# Fitting a minibinder to the loop and strands of a DVR-1 homolog

A leucine sits in a loop of our target, the DVR-1 homolog of the sea urchin Strongylocentrotus purpuratus, offering both a greasy side chain and a backbone that can take hydrogen bonds. A 76-residue minibinder lays its first two helices across this loop and the neighbouring strands. All structures and outcomes here come from computation, with nothing measured at the bench.

Target: PDTDNDIASRDSASSLNSDWQCKRKNLFVNFEDLDWQEWIIAPLGYVAFYCQGECAFPLNGHANATNHAIVQTLVHHMSPSHVPQPCCAPTKLSPITVLYYDDSRNVVLKKYKNMVVRACGCL

Starting binder: GLKLDEEQAEEFLEEAIQVMVQEVALAEAGMDKEKIKRNLRRVVRIIEEIFKENGLDELIKELREAEREFLEAIDN

This is the structural model for those sequences.
């Protein structure tokens, strides 16, 4: 009785919460731990997050999966040896702004793209 | 030294404020507040010297007010 053929909605009945499903995890980066504090004036660190988890059949709505990944998951389920599961990876990223000394000892402010994970998904 | 006209200095200040916002977020993430405050004061003094070298005393006033607000935010 469903006229919507959204691949994700057909998989939703089997969605279950699991600690191992693809999701965003906390990662705090302290620049001193990387020995970058010698050239980075500020910030002293930042919360970067990372993506971790499995993209196993069936993908639920929280997997933020592309249609390609949904299809790949189905093919993997049917033929595991021929194609892998999709990857758990960032789908949305944000910049940070950094104050640092360049090679000529000038003070520089620069926005570095793709430093913070805002969302994860199966790609 | 870094040479800034007034428009460039205002843009620099806006970006520096963003860095200070990021420093406040470190306190919320659990980094040592006294270390963050010490570094925030260091950042402000670096930028003040740049503004002094460029004759931008009015922007120094804005910078010091921002410093006060961010130091309070770290403690609260």
């Amino acid at each position: 009785p469903d006229t919507d053929n959204d691949i994700a909605s057909r998989d939703s009945a089997s969605s279950l919460n699991s600690d191992w499903q693809c999701k965003r995890k906390n990662l705090f980066v302290n620049f001193e731990d990387l020995d970058w504090q010698e050239w980075i004036i500020a910030p002293l660190g930042y919360v970067a997050f990372y993506c971790q988890g499995e993209c196993a059949f069936p993908l639920n709505g929280h997997a933020n999966a592309t249609n390609h990944a949904i299809v790949q998951t189905l093919v993997h389920h049917m033929s595991p040896s021929h194609v892998p599961q999709p990857c758990c990876a960032p789908t949305k990223l944000s910049p940070i702004t950094v104050l640092y000394y360049d090679d000529s000892r000038n003070v520089v402010l620069k926005k570095y793209k793709n430093m913070v994970v805002r969302a994860c998904g199966c790609l | 030294g870094l040479k800034l006209d007034e428009e460039q200095a205002e843009e620099f200040l806006e970006e520096a404020i963003q860095v200070m916002v990021q420093e406040v977020a470190l306190a919320e993430a659990g980094m040592d507040k006294e270390k963050i405050k010490r570094n925030l004061r260091r950042v402000v003094r670096i930028i003040e010297e740049i503004f002094k070298e460029n004759g931008l005393d009015e922007l120094i006033k804005e910078l010091r007010e921002a410093e006060r607000e961010f130091l309070e935010a770290i403690d609260n």

That leucine is the target's Leu44. Each mutant below is made from the best design so far and compared with it.

## Helix 1 along the strands

Predicted affinity after Phe12→Tyr + Ala16→Tyr + Gln18→Asn stands below that of the starting design. Tyr12 keeps its contact with target Leu109 and adds a hydrogen bond to the backbone of target Val107. Tyr16 only grazes the surface, Asn18 makes no lasting contact, and binder Ala29 and Ile46 lose target Phe28 and Ile41, respectively. The extra bulk may disturb the fit, though no mutation can be singled out.

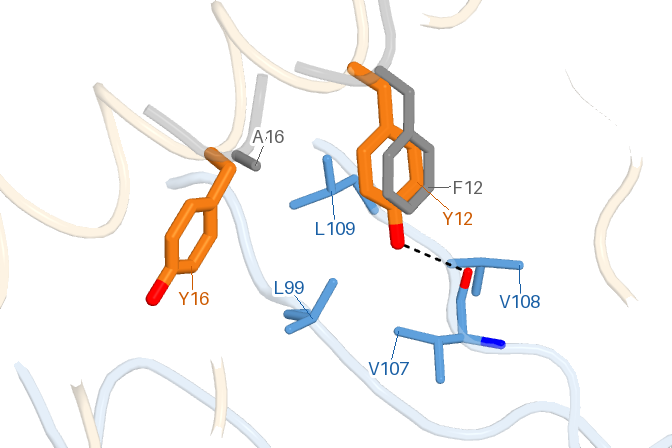
Phe12→Tyr + Ala16→Tyr, with old side chains in gray, new ones in orange, and target Leu99, Val107 and Leu109 in blue. These views use one predicted model apiece and draw its polar contacts as dashes; the text counts only contacts that most of the models share.

With Ala16→Ile + Gln22→Asn + Leu26→Val, binding is expected to decrease. Ile16 gains packing against target Leu99 and Leu109. However, the shorter Asn22 hydrogen-bonds to the target backbone at Gly45 instead of Thr97, and Val26 no longer reaches target Leu44. Shortening these side chains plausibly costs more than Ile16 returns.

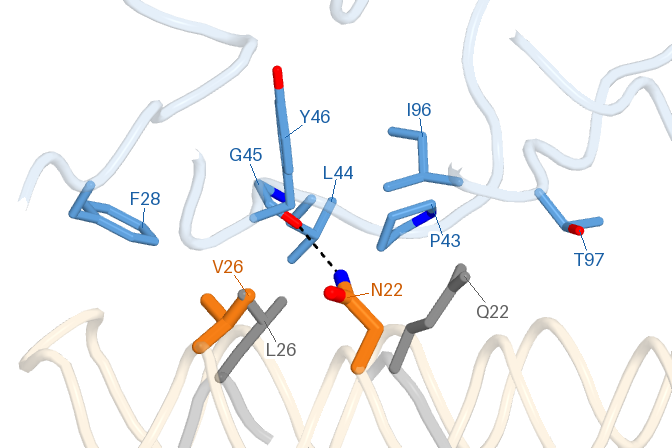
Gln22→Asn + Leu26→Val beside target Phe28, Leu44, Gly45 and Thr97.

In the Val21→Glu mutant, modelled recognition of the target is intact. Neither side chain engages the target, which probably explains why a charge is tolerated. Ties, like losses, are left behind.

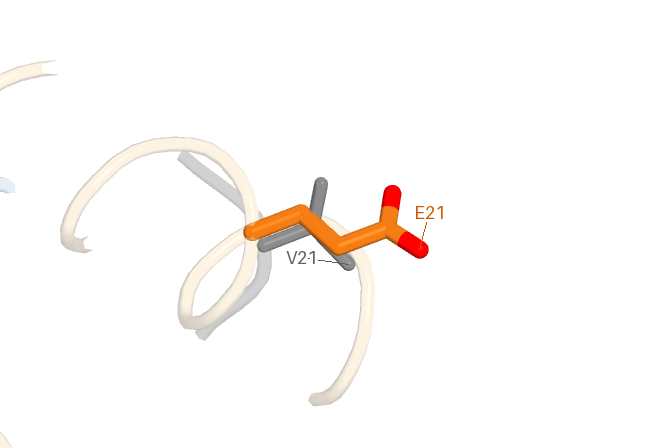
Val21→Glu, with no target residue near enough to draw.

## Around the loop and the Thr97 strand

Following Gln18→His + Asn39→Phe, the binder is predicted to bind far more weakly. Gln18 only brushes target Thr97, whereas Asn39, on helix 2, hydrogen-bonds to the backbone of target Ile41 and rests against Leu44. A phenyl ring cannot make that bond, so position 39 is the likelier culprit, but the mutant cannot be placed reliably enough to inspect its contacts.

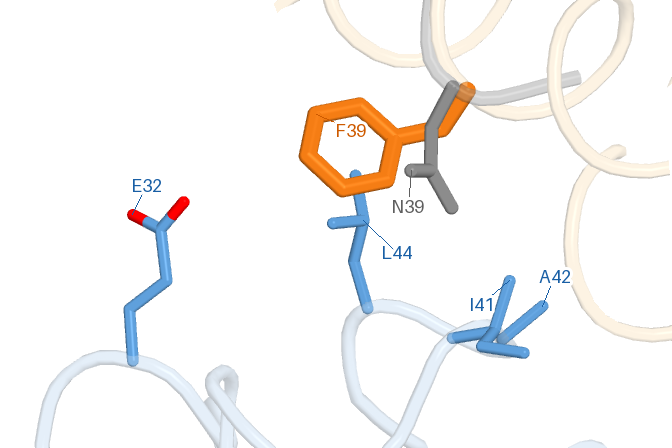
Asn39→Phe near target Glu32, Ile41, Ala42 and Leu44.

The computed grip of Asp5→Thr + Glu15→Leu + Val44→Ala neither tightens nor loosens. Leu15 retains target Leu109 and adds packing against Thr97 without evident benefit. Binder positions 5 and 44 stay out of steady contact.

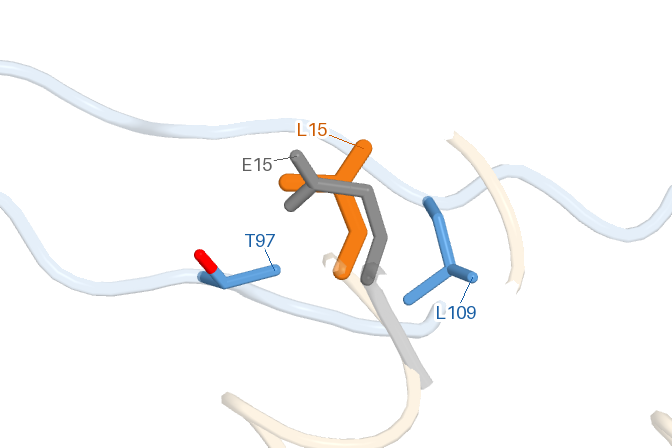
Glu15→Leu beside target Thr97 and Leu109.

Predicted affinity after Glu15→Trp + Arg42→Phe falls below that of the best design so far. The large indole spreads from target Leu109 to Ala42 and the Thr97 strand, while Phe42 settles against target Ile41. But the binder shifts, and its Val19 loses target Ala42 and Thr97. The new contacts seem to come at the expense of existing ones.

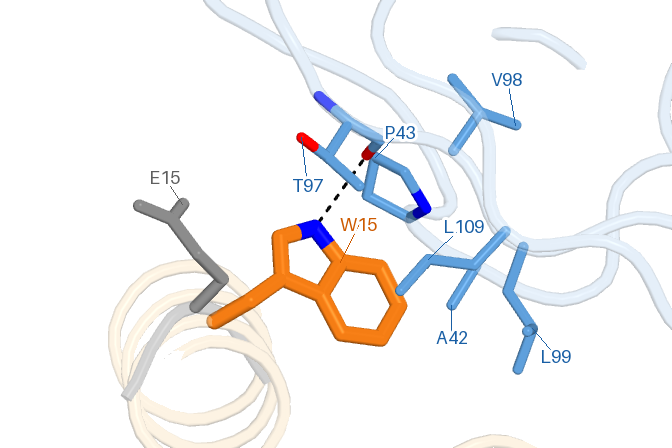
Glu15→Trp near target Ala42, Thr97, Leu99 and Leu109, with the old binder laid onto the new pose.

Once Val19→Ile + Glu23→Leu is introduced, binding is expected to increase. Ile19, one carbon larger, keeps target Ala42 and Thr97 and also reaches Leu99. Leu23 gives up a hydrogen bond to the backbone of target Leu44 but stays against Pro43. Both helix 1 mutations plausibly suit this nonpolar patch, although their shares cannot be separated. The pair is carried forward.

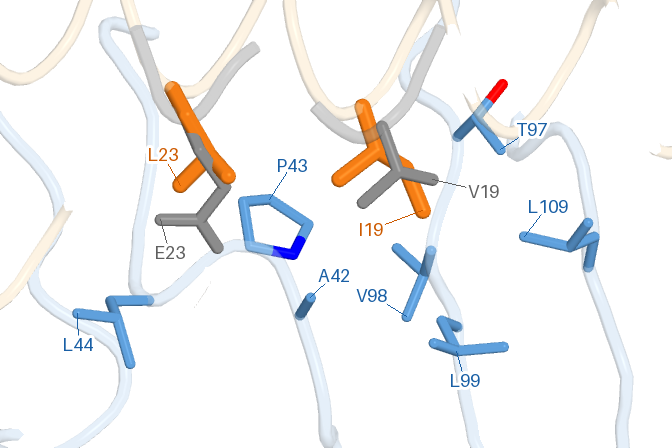
Val19→Ile + Glu23→Leu among target Ala42, Pro43, Leu44, Thr97 and Leu99.

## The rim of the interface

In the Arg42→Glu mutant, predicted recognition is slightly better, and the mutation is kept. Either side chain leans on target Ile41, so the local contacts explain little. Nearby, binder Asn39 gains a hydrogen bond to the backbone of target Leu44, which may account for the small benefit.

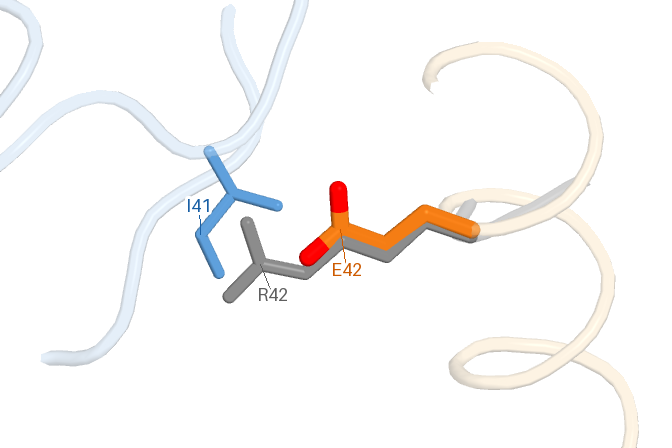
Arg42→Glu beside target Ile41.

Following Phe12→Val + Glu42→Lys + Glu62→Arg, the binder is modelled to bind about as strongly as before. Val12 still meets target Leu109, Lys42 still meets target Ile41, and position 62, on helix 3, stays clear. Binder Asn39 loses its new hydrogen bond, which suggests that neither that bond nor a negative charge at position 42 is essential.

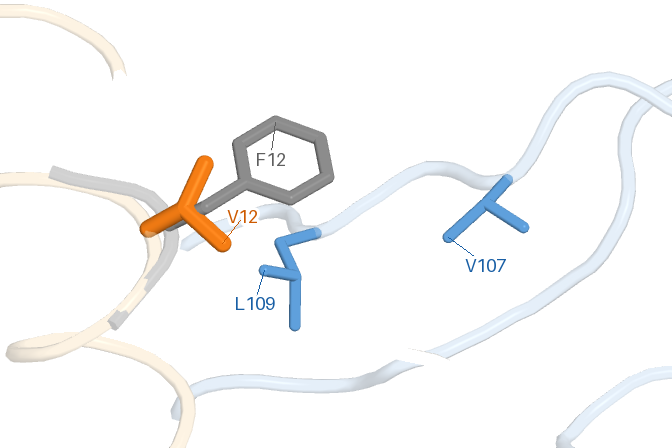
Phe12→Val near target Val107 and Leu109.

The predicted grip of Gln18→Asp + Glu28→Lys is essentially unchanged. Asp18 skims target Thr97, as glutamine does, and approaches Lys111 without forming a steady salt bridge. Binder position 28 remains off the interface.

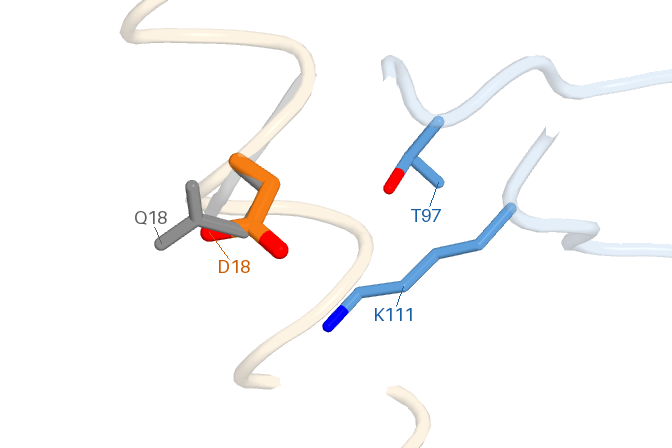
Gln18→Asp beside target Thr97 and Lys111.

Computed affinity after Ile36→Ser stands level with that of the best design so far. This helix 2 isoleucine only grazes target Leu44, so little appears to be lost when serine falls short of it.

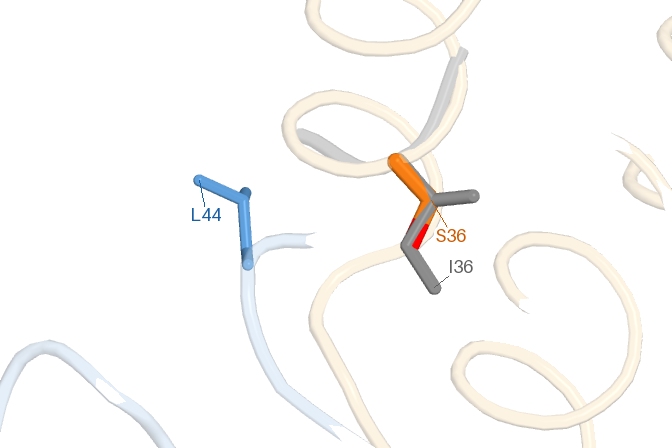
Ile36→Ser near target Leu44.

## Across the strands and back to the loop

With Ala25→Val + Ile46→Val, binding is expected to decrease. Val25 turns a glancing touch on target Val47 into steady packing. On helix 2, the shorter Val46 keeps target Val107 but trades Ile41 for Leu99. Either lost reach toward the loop or crowding at position 25 could be responsible.

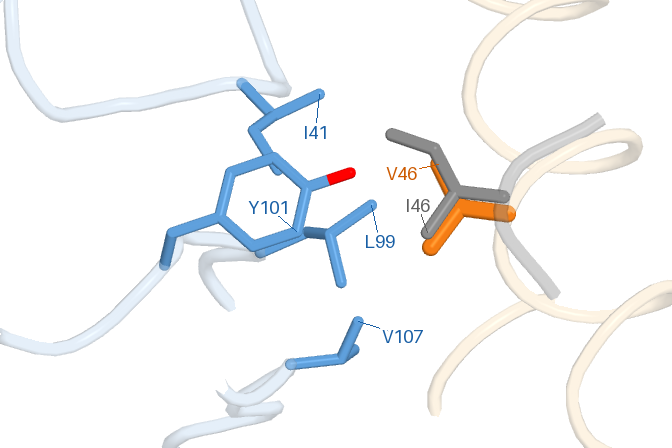
Ile46→Val among target Ile41, Leu99, Tyr101 and Val107.

In the Glu15→Ser mutant, recognition is predicted to remain intact. Serine keeps target Leu109 but loses the packing and hydrogen bond that Glu15 now makes with target Thr97. Binder Gln18 picks up a hydrogen bond to that threonine, perhaps compensating.

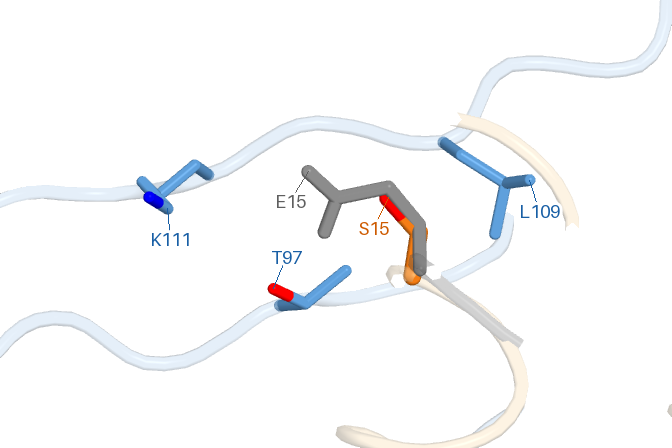
Glu15→Ser beside target Thr97, Leu109 and Lys111.

Following Gln8→Glu + Gln18→Asp + Ile36→Val, the binder is predicted to bind slightly more strongly, and all three are kept. Glu8 and Val36 make no lasting contact, and Asp18 again only skims target Thr97 and Lys111. Attraction to that lysine is conceivable, but the earlier mutant containing Asp18 shows no gain. The contacts leave this result unexplained.

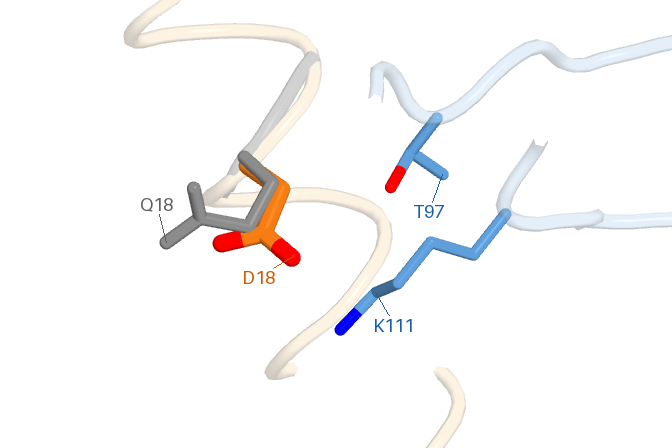
Gln18→Asp in this mutant, with target Thr97 and Lys111.

The modelled grip of Asn39→Leu loosens sharply. Asn39 hydrogen-bonds to the target backbone at Ile41 and Leu44 while nestling against Ala42 and Leu44; with leucine, no dependable binding arrangement emerges. Leucine is similar in size but lacks the amide, so this lone mutation suggests that the loop's backbone needs a polar partner. That also fits the earlier phenylalanine result.

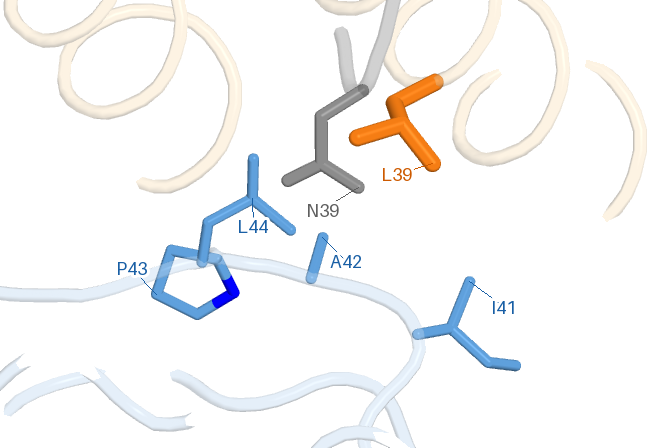
Asn39→Leu beside target Ile41, Ala42, Pro43 and Leu44.

## What this target wants

The best design overall carries Gln8→Glu + Gln18→Asp + Val19→Ile + Glu23→Leu + Ile36→Val + Arg42→Glu. Its interface is confidently modelled, and it is predicted to bind far better than the starting design.

Final binder: GLKLDEEEAEEFLEEAIDIMVQLVALAEAGMDKEKVKRNLREVVRIIEEIFKENGLDELIKELREAEREFLEAIDN

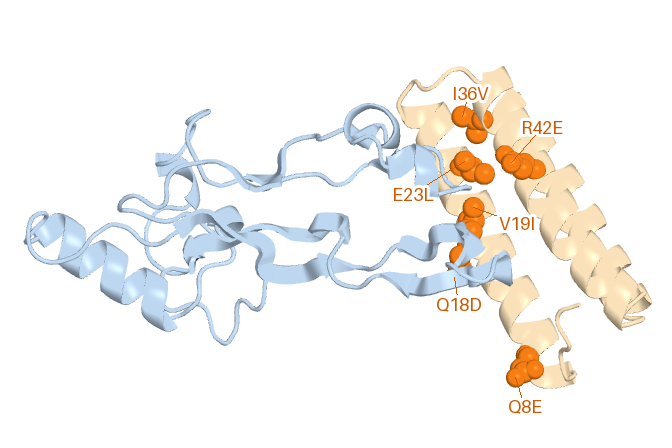
The final complex, with the target in pale blue, the binder in pale orange, and side chains that differ from the start as orange spheres.

The predictions favor nonpolar packing combined with well-placed hydrogen bonds to the target's backbone. The clearest preference is for asparagine at binder position 39, facing the loop. On helix 1, they favor Ile19 and Leu23 together, covering target Ala42, Pro43 and the Thr97 strand.

Less directly, they support keeping side chains with enough reach: Gln22 for the backbone of target Thr97, Leu26 for target Phe28 and Leu44, and Ile46 for target Ile41 and Val107. Binder Met31, Val43 and Ile50 add packing, and Lys35 forms a salt bridge with target Glu32, though these positions go untested.

Binder positions 21 and 36 are forgiving, and 12 and 15 accept smaller side chains. The predictions caution against large aromatics at 15 and 16, tested only alongside other mutations, and most strongly against replacing the amide of Asn39 with a hydrophobic group.